# Tuning an antibody against an archaeal YhbY protein

An isoleucine on a loop of the target offers a binder two handholds: a hydrophobic side chain to pack against and a backbone to hydrogen-bond with. It belongs to an archaeal RNA-binding protein of the YhbY family, and the sequence here may be just one domain. Our binder is an antibody Fv.

Target: MPKKPAPAPLSHHQLEPALRIGKAGITEETIKKLTHILKKNKTVKVKFLASAIQDNKKQLAEQLADSTNTKIVHRVGFVVVLARKS

Starting design: VH: QVQLQESGPGLVKPSETLSLTCTVSGGSVSDSGSRWGWIRQPPGKGLEWIGSIISPIFTSYNPSLKSRVTISVDTSKNQFSLKMNSMTAADTAVYYCARLPKLTKKRGGSWEYDEDDYWGQGTLVTVSS VL: QSALTQPPSVSGAPGQRVAISCTGSSANNLRRNSVHWYQQLPRTAPKLLIYGNNKRPSGVPDRFSGSQSGTSASLVITGLQPEDEADYFCQSIHRRFFRVVFGTGTKVTVL

The predicted pose of the binder on its target:
Amino acid sequence: MPKKPAPAPLSHHQLEPALRIGKAGITEETIKKLTHILKKNKTVKVKFLASAIQDNKKQLAEQLADSTNTKIVHRVGFVVVLARKS
Amino acid sequence: QVQLQESGPGLVKPSETLSLTCTVSGGSVSDSGSRWGWIRQPPGKGLEWIGSIISPIFTSYNPSLKSRVTISVDTSKNQFSLKMNSMTAADTAVYYCARLPKLTKKRGGSWEYDEDDYWGQGTLVTVSS
Amino acid sequence: QSALTQPPSVSGAPGQRVAISCTGSSANNLRRNSVHWYQQLPRTAPKLLIYGNNKRPSGVPDRFSGSQSGTSASLVITGLQPEDEADYFCQSIHRRFFRVVFGTGTKVTVL
């Protein structure tokens, strides 16, 4: 039997981002904050600000997912939705 | 071939701020996932990592130095920089900038380091009154 | 942040085998970290010798090998050569935060 997918938000574009990432970037504190949010929620929405990172969006999202031990369940434009693997 | 060159003052007074710049040639500081670090070595002693940036915006710092260190990137000049506040005599060291092995996600989902390793020649910074 | 523990020095005659240990502490556990090794010749910048625990960069002879087991890592040099006389540093990299810790360094002397 296939695993039930992580619950997609009924309308993920209606959720406010839990975190916006701008020029200050991703730090250890960023990872800790997202990890804390994910203890309480199955998913978290992250928005990347700053057009200066447009060419690196996919790689940055993958680094973030790896650092938080999550999977990417949605990625469009500057928005990434991460879900707990377990 | 990637080459790195440190630039900045060789002498800093106690309590002042050190500013160093690393100029990169033969490669790009904005190359996806590339790691750019600052490492120091007091004369006759071991290596101490100060901090790194993984392009474009992921930063990591030595917890012992974090409160007084900032690493930044200037993509238009192909440079990355170190600012370290509140210098003391204990901060006297050779400071290196480096392009460190890059972590890459393979098709199977695993992450593996590459073999890239490029260092500047180092610059001695002396903290003296 | 505590350095990783390495012996201060090891020595061997040409052709012999030397091993350099690299041991983490409770604060700097090597489990789930990647270990790299650097060679530093006198008055030069460090040079990557082993990456990803056990891989050799192009140009590094196969007499250098690395391994990692539990809380400890090891660099082995077989067929010791006079040019191997240098300082050797292990380095761990935290998997998620990419924090880096160097070892205390080991001077290898060729007798």
């Amino acid at each position: 039997m296939p695993k039930k997918p992580a619950p997609a938000p009924l309308s993920h574009h209606q959720l406010e981002p839990a975190l916006r990432i701008g020029k200050a970037g991703i730090t250890e504190e960023t990872i800790k904050k997202l990890t804390h949010i994910l203890k309480k929620n199955k998913t978290v929405k992250v928005k990347f600000l700053a057009s200066a990172i447009q060419d690196n969006k996919k790689q940055l999202a993958e680094q973030l997912a790896d650092s938080t031990n999550t999977k990417i369940v949605h990625r469009v434009g500057f928005v990434v939705v991460l879900a707990r693997k377990s | 071939q990637v080459q790195l060159q440190e630039s900045g003052p060789g002498l800093v007074k106690p309590s002042e701020t050190l500013s160093l710049t690393c100029t990169v040639s033969g490669g790009s500081v904005s190359d996806s996932g590339s790691r750019w670090g600052w490492i120091r070595q007091p004369p006759g002693k071991g290596l101490e990592w100060i901090g790194s940036i993984i392009s474009p915006i992921f930063t990591s710092y030595n917890p012992s130095l974090k409160s007084r260190v900032t690493i930044s990137v200037d993509t238009s000049k192909n440079q990355f920089s170190l600012k370290m506040n509140s210098m003391t005599a204990a901060d006297t060291a050779v400071y290196y900038c480096a392009r460190l092995p890059k972590l890459t996600k393979k098709r199977g989902g695993s992450w593996e380091y590459d073999e890239d390793d490029y260092w500047g020649q180092g610059t001695l910074v002396t903290v003296s009154s | 942040q505590s350095a990783l523990t390495q012996p201060p020095s090891v020595s061997g005659a040409p052709g012999q085998r030397v091993a350099i240990s690299c041991t983490g502490s409770s604060a700097n556990n090597l489990r789930r970290n990647s270990v790299h090794w650097y060679q530093q010749l006198p008055r030069t910048a460090p040079k990557l010798l082993i990456y990803g625990n056990n891989k050799r960069p192009s140009g590094v002879p196969d007499r250098f090998s690395g391994s990692q087991s539990g809380t400890s890592a090891s660099l082995v040099i077989t067929g010791l050569q006079p040019e191997d006389e240098a300082d050797y540093f292990c380095q761990s990299i935290h998997r998620r935060f990419f924090r880096v810790v160097f070892g205390t360094g080991t001077k290898v002397t060729v007798l």

The prefixes H: and L: mark the antibody's heavy and light chains, and unprefixed residues belong to the target. Numbering runs sequentially along each chain rather than following an antibody scheme. Every structure and outcome here is computed, not measured.

That isoleucine is I26. In the starting model, CDR-H2 meets it with backbone hydrogen bonds from H:I57 and H:T59 and packing from H:I57 and H:F58. CDR-L3 spans two helical stretches, one carrying E28, I31 and K32, the other D66 and S67. From CDR-H3, H:W111 rests on E62 and D66. Each design mutates the current lead, the best design so far.

## 1. L:F97E + L:R99N

The predicted affinity of L:F97E + L:R99N comes out far behind the starting design. Originally, L:F97 lies against E28, I31 and K32, while L:R99 forms a salt bridge with E28. The variant has no reliable pose to inspect, but trading a ring and a positive charge for an acid and an amide plausibly suits this patch around E28 poorly.

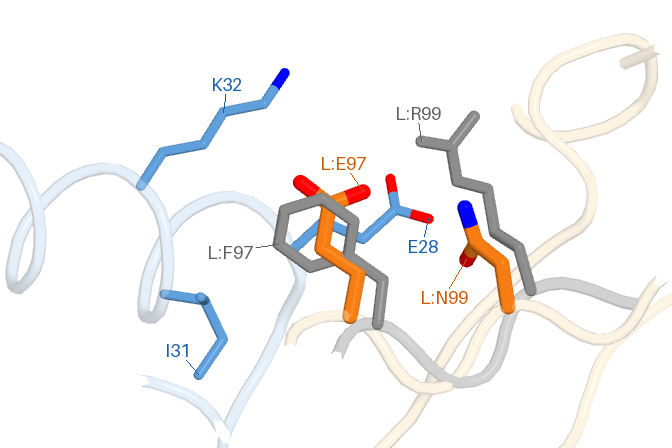
L:F97E + L:R99N beside E28, I31 and K32, with old side chains gray, new ones orange and target residues blue. These views use one predicted model apiece and draw its polar contacts as dashes; a bond that most other predictions lack is treated as absent in the text.

## 2. L:R95N + L:F97N

Checked in silico, L:R95N + L:F97N looks like a major downgrade. Asparagine has no charge to sustain the salt bridge from L:R95 to D66, and little nonpolar surface to replace L:F97 on I31. The model cannot place the antibody convincingly, and either loss could be responsible.

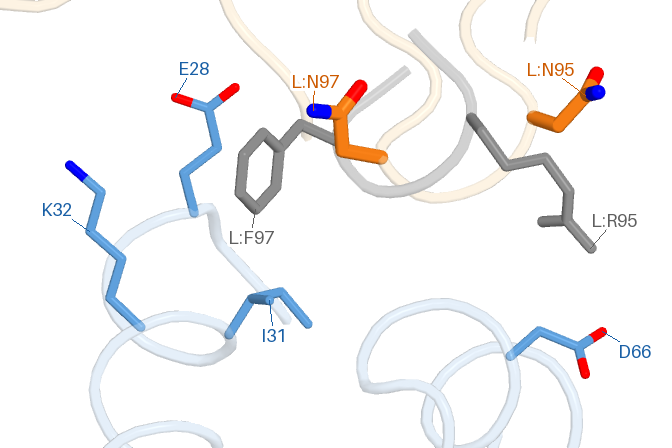
L:R95N + L:F97N with E28, I31, K32 and D66.

## 3. L:R95Q + L:F97W

With L:R95Q + L:F97W, predicted recognition of the target is much poorer. Again no dependable pose emerges. Position L:97 stays aromatic, so a ring alone is not enough: tryptophan may be too bulky, or neutral glutamine may be unable to replace the arginine at D66.

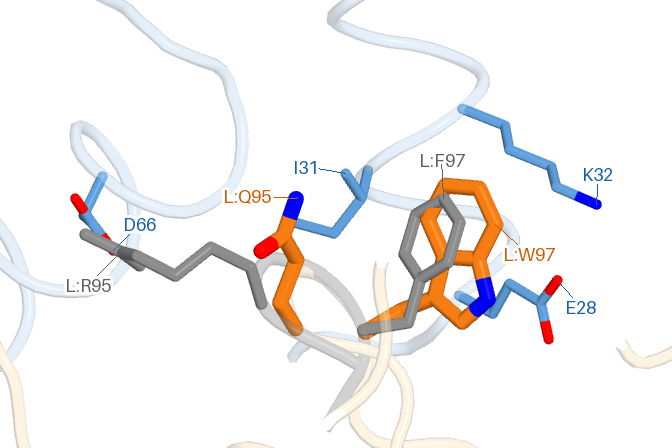
L:R95Q + L:F97W near E28, I31, K32 and D66.

## 4. H:S32G + L:F98Q

Set against the current lead, H:S32G + L:F98Q comes out ahead in predicted affinity. Position H:32 only grazes N56 and Q59 before and after, and L:Q98 brushes Q63 as well as S67, which the phenylalanine already skimmed. Nearby, L:R95 gains a backbone hydrogen bond to S67 while L:R96 stops packing there. These small shifts do not clearly explain the gain. Both mutations carry forward.

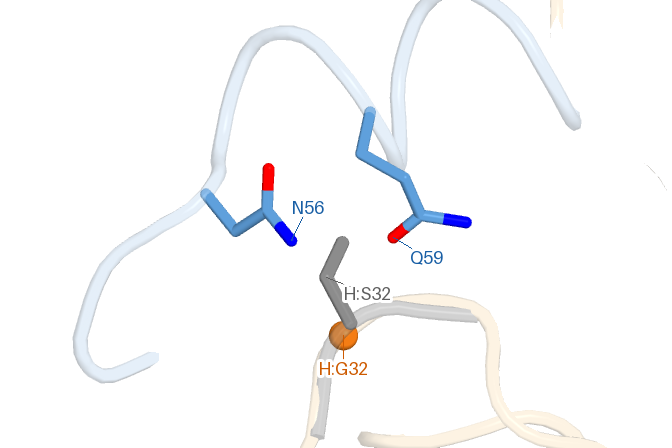
H:S32G next to N56 and Q59.

## 5. H:S55Q + L:R96L

On the computer, H:S55Q + L:R96L looks like a steep step down. Leucine keeps L:R96's packing on I31 and adds T68, but the backbone hydrogen bonds from both L:96 and L:R95 to S67 disappear. Position H:55 merely moves its glancing contact from Q59 to Q63, and H:G32 gains a backbone bond to Q59. A loosened hold on S67 is one possible cause.

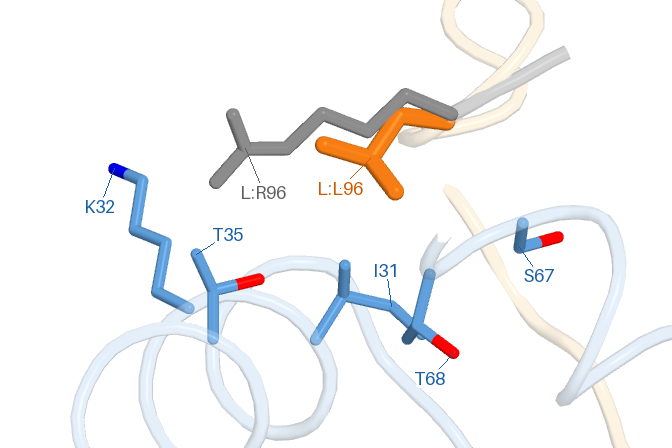
L:R96L among I31, K32, T35, S67 and T68.

## 6. H:W111Q + L:R99E

In the H:W111Q + L:R99E variant, recognition is predicted to be far weaker. The mutations remove the broad ring lying on E62 and D66 and put an acid where arginine paired with E28. No trustworthy pose results. Charge repulsion and lost packing are both reasonable suspects.

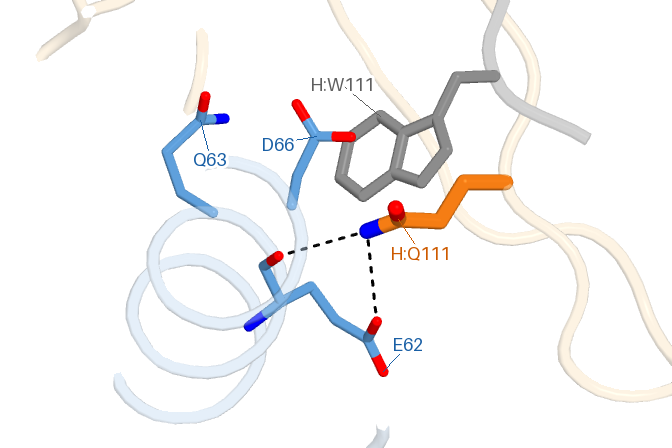
H:W111Q alongside E62, Q63 and D66.

## 7. H:G33S + H:F58W

The computed affinity of H:G33S + H:F58W beats the current lead. H:F58 packed on I26, I31, Q63 and S67; tryptophan gives up I31 here but adds L60 and L64. The larger ring seems to fill the hydrophobic space between loop and helix more fully.

H:S33 only grazes N56, as the glycine did Q59. H:I57 now reaches F48 and H:D31 makes a backbone bond to N56, though L:R96 loses its own to S67. Both mutations join the lead.

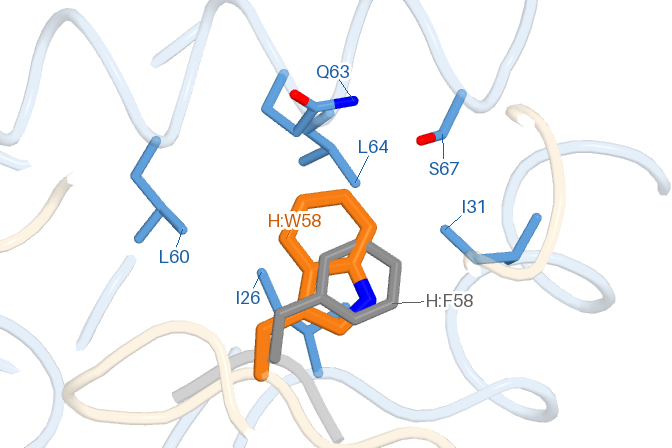
H:F58W surrounded by I26, I31, L60, Q63, L64 and S67.

## 8. H:W58F + L:Q98Y

Tested computationally, H:W58F + L:Q98Y looks like a large downgrade. Phenylalanine touches only I26 and I31, abandoning the helix from L60 to S67, and H:I57 leaves F48. Tyrosine trades the hydrogen bond that L:Q98 makes to S67 in the current lead for one to D66. The smaller ring probably hurts, though the tyrosine may share the blame.

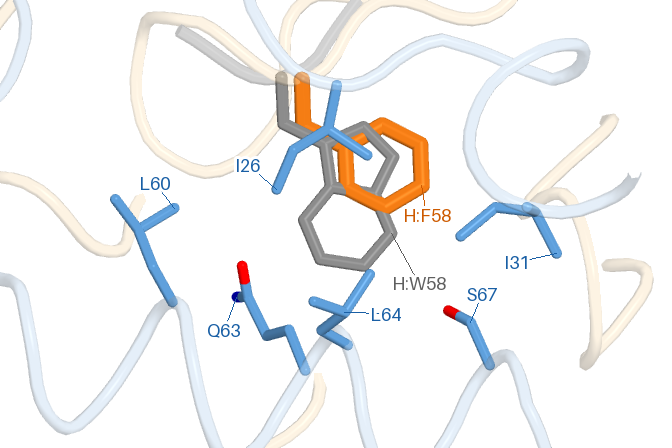
H:W58F with I26, I31, L60, Q63, L64 and S67.

## 9. H:G32L + L:R96Y

With H:G32L + L:R96Y, modelled recognition falls sharply. Leucine adds packing on N56 and Q59, and H:S33 gains hydrogen bonds. But tyrosine settles on S67, giving up L:R96's packing on I31 and T35 and its hydrogen bond to T35. H:W58 also loses L64, H:I57 loses F48, and L:R99 sits near the like-charged K32. The new contacts apparently cannot offset this wider disruption.

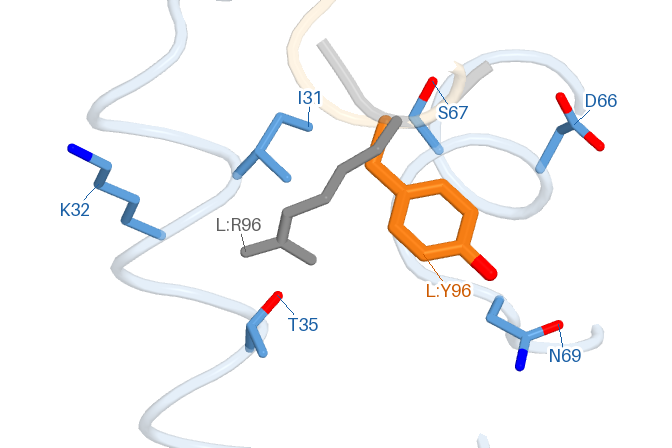
L:R96Y amid I31, K32, T35, D66, S67 and N69.

## 10. H:T104H + L:F97Y

For H:T104H + L:F97Y, predicted affinity comes out about even with the current lead. Tyrosine covers E28, I31 and K32 just as phenylalanine does, suggesting room for an extra hydroxyl. Histidine drops H:T104's faint touch on Q59, and the H:D31 bond to N56 goes at no apparent cost. The lead stays unchanged.

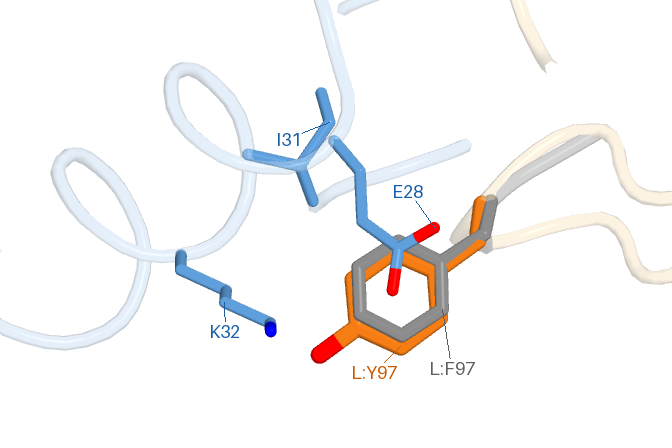
L:F97Y against E28, I31 and K32.

## 11. H:G32S + H:W58F

Checked in silico, H:G32S + H:W58F looks like a downgrade. Serine gains a hydrogen bond to N56, but phenylalanine again retreats to I26 and I31, and L:Q98 loses its bond to S67. Both designs that undo the tryptophan lose the same helix packing, which points to the value of the larger ring.

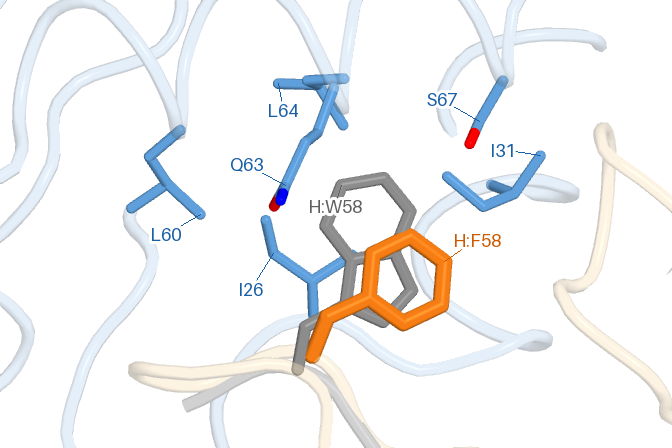
H:W58F between I26, I31 and the helix residues L60, Q63, L64 and S67.

## 12. H:T104Q + H:K105R

In the H:T104Q + H:K105R variant, predicted recognition is essentially intact. Arginine packs on E62 as lysine does, without the backbone hydrogen bond to Q59, and glutamine makes no lasting contact where threonine barely made one. This stretch of CDR-H3 seems forgiving, but neither mutation is kept.

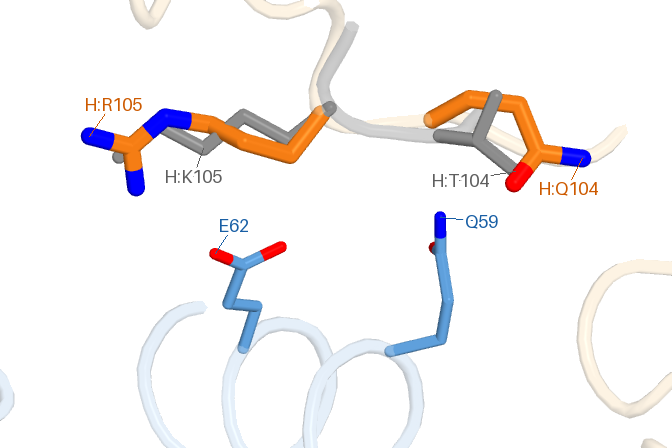
H:T104Q + H:K105R near Q59 and E62.

## 13. L:R96H + L:Q98A

The modelled affinity of L:R96H + L:Q98A trails the current lead by a wide margin. Histidine leaves I31 and T35 to pack on S67 and N69, bonding to the S67 backbone. Alanine cannot make glutamine's hydrogen bond to S67. L:R95 loses its S67 bond too, and H:I57 stops packing on I26. Shortening both side chains may unsettle the interface well beyond CDR-L3.

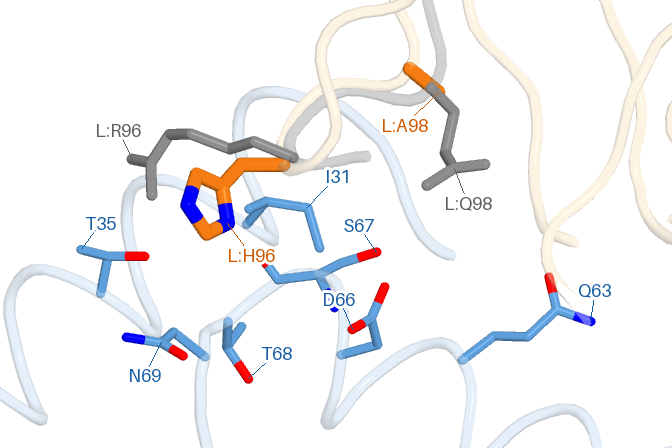
L:R96H + L:Q98A with I31, T35, Q63, D66, S67, T68 and N69.

## 14. H:G32S + H:K105L

Computationally, H:G32S + H:K105L looks like a wash. Leucine still packs on E62, so a positive charge seems optional at H:105. Its backbone bond to Q59 goes, while H:S32 gains a hydrogen bond to that residue. The lead stands, and serine's apparent harmlessness here further implicates H:W58F in design 11.

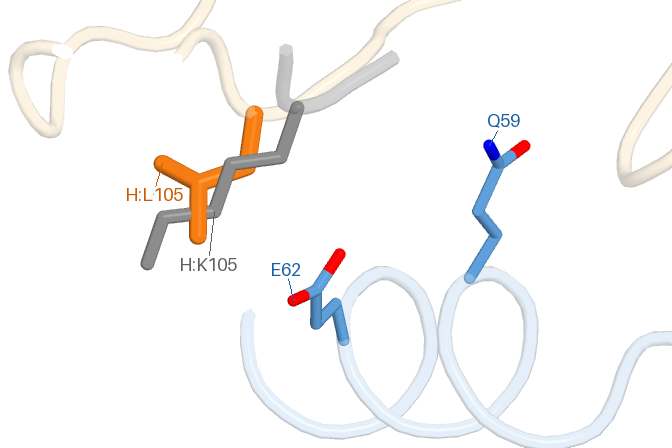
H:K105L beside Q59 and E62.

## 15. H:L103D + L:F97L

With H:L103D + L:F97L, recognition is predicted to be far poorer. H:L103 hardly touched Q63, but aspartate puts a negative charge close to D66. Leucine at L:97 keeps E28 and I31 and loses K32, which now has L:R99's positive charge nearby. Packing by H:I57 on I26 and L:R96 on I31 also goes. Repulsion and thinner packing probably both contribute.

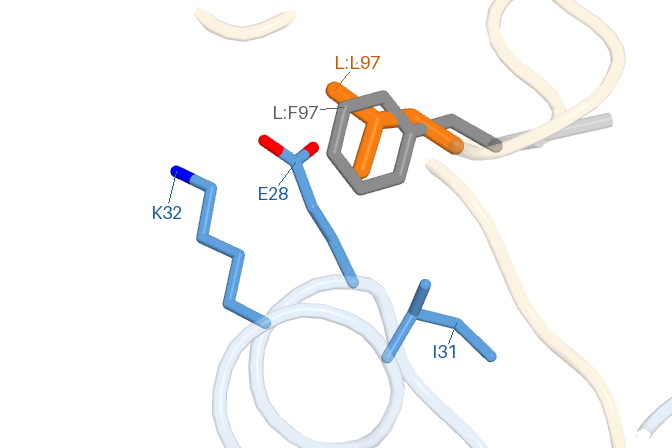
L:F97L facing E28, I31 and K32.

## 16. H:G32E + L:H94D

Against the current lead, H:G32E + L:H94D comes out ahead in computed affinity. Where glycine only skimmed N56, glutamate packs on Q59 and hydrogen-bonds to the backbone of K58 and Q59. A carboxylate suits the free backbone NH groups typical of a helix's first turn, so it may be capping this one.

H:T104 gains packing on Q59, H:W111 reaches Q63, and L:R96 recovers its backbone bond to S67. Position L:94 makes no stable contact either way, although an indirect effect is possible. Both mutations carry forward.

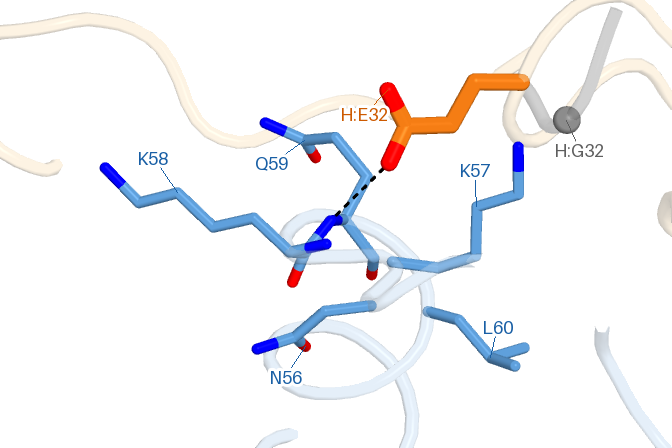
H:G32E next to N56, K57, K58, Q59 and L60.

## 17. L:R95I + L:R96L

Run through the model, L:R95I + L:R96L looks like a step down. Isoleucine packs on S67 and keeps the backbone bond there, but forfeits the D66 salt bridge. Leucine touches I31 and T68 while losing the hydrogen bonds to T35 and S67. H:K105 also lets go of Q59 and E62. Despite a new salt bridge from H:K66 to E28, nonpolar side chains seem poor substitutes for these arginines.

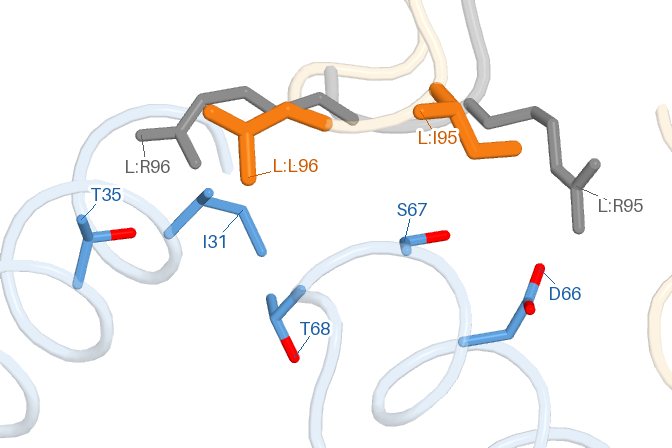
L:R95I + L:R96L with I31, T35, D66, S67 and T68.

## 18. H:S33T + H:T59V

In the H:S33T + H:T59V variant, predicted recognition holds about steady. Threonine firms up serine's light contacts with Q59 and L60, while H:T104 slips off Q59. Valine preserves the bond to I26, as expected for one made between backbones. Neither mutation is adopted.

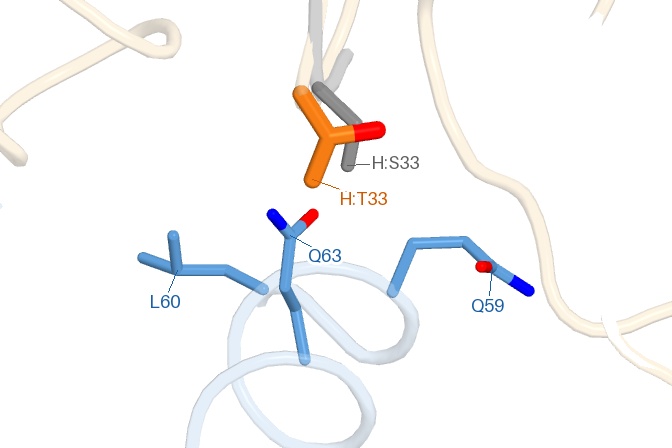
H:S33T near Q59, L60 and Q63.

## The resulting antibody

The best overall is design 16, which has a confidently modelled interface and is predicted to bind far better than the start. Its net mutations are H:S32E + H:G33S + H:F58W + L:H94D + L:F98Q.

Final design: VH: QVQLQESGPGLVKPSETLSLTCTVSGGSVSDESSRWGWIRQPPGKGLEWIGSIISPIWTSYNPSLKSRVTISVDTSKNQFSLKMNSMTAADTAVYYCARLPKLTKKRGGSWEYDEDDYWGQGTLVTVSS VL: QSALTQPPSVSGAPGQRVAISCTGSSANNLRRNSVHWYQQLPRTAPKLLIYGNNKRPSGVPDRFSGSQSGTSASLVITGLQPEDEADYFCQSIDRRFQRVVFGTGTKVTVL

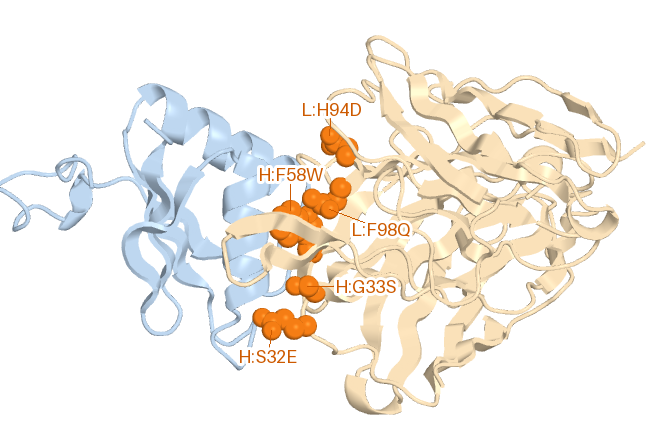
The whole final complex, with the target pale blue, the binder pale orange and side chains that differ from the start as orange spheres.

## What this target wants

Because the mutations came in pairs, individual preferences remain inferences. The predictions favor a hydrophobic core in CDR-H2, with H:I57 and H:T59 pairing backbones with I26. H:I57 packs toward F48, A52 and I53, while tryptophan at H:58 spans I26, I31 and the helix from L60 to S67.

In CDR-L3, they favor phenylalanine or tyrosine at L:97 over E28, I31 and K32, with arginines at L:95 for D66, L:96 for I31 and T35, and L:99 for E28. Glutamine at L:98 supplies hydrogen bonds to Q63 and S67. Along the same helix, glutamate at H:32 meets the backbone of K58 and Q59, and H:W111 covers E62, Q63 and D66. Positions H:33, H:59, H:104 and H:105 tolerate the substitutions tried on their leads.

The predictions argue against shrinking H:W58, replacing the CDR-L3 arginines, putting a polar or small side chain at L:97, or bringing an acid close to E28 or D66.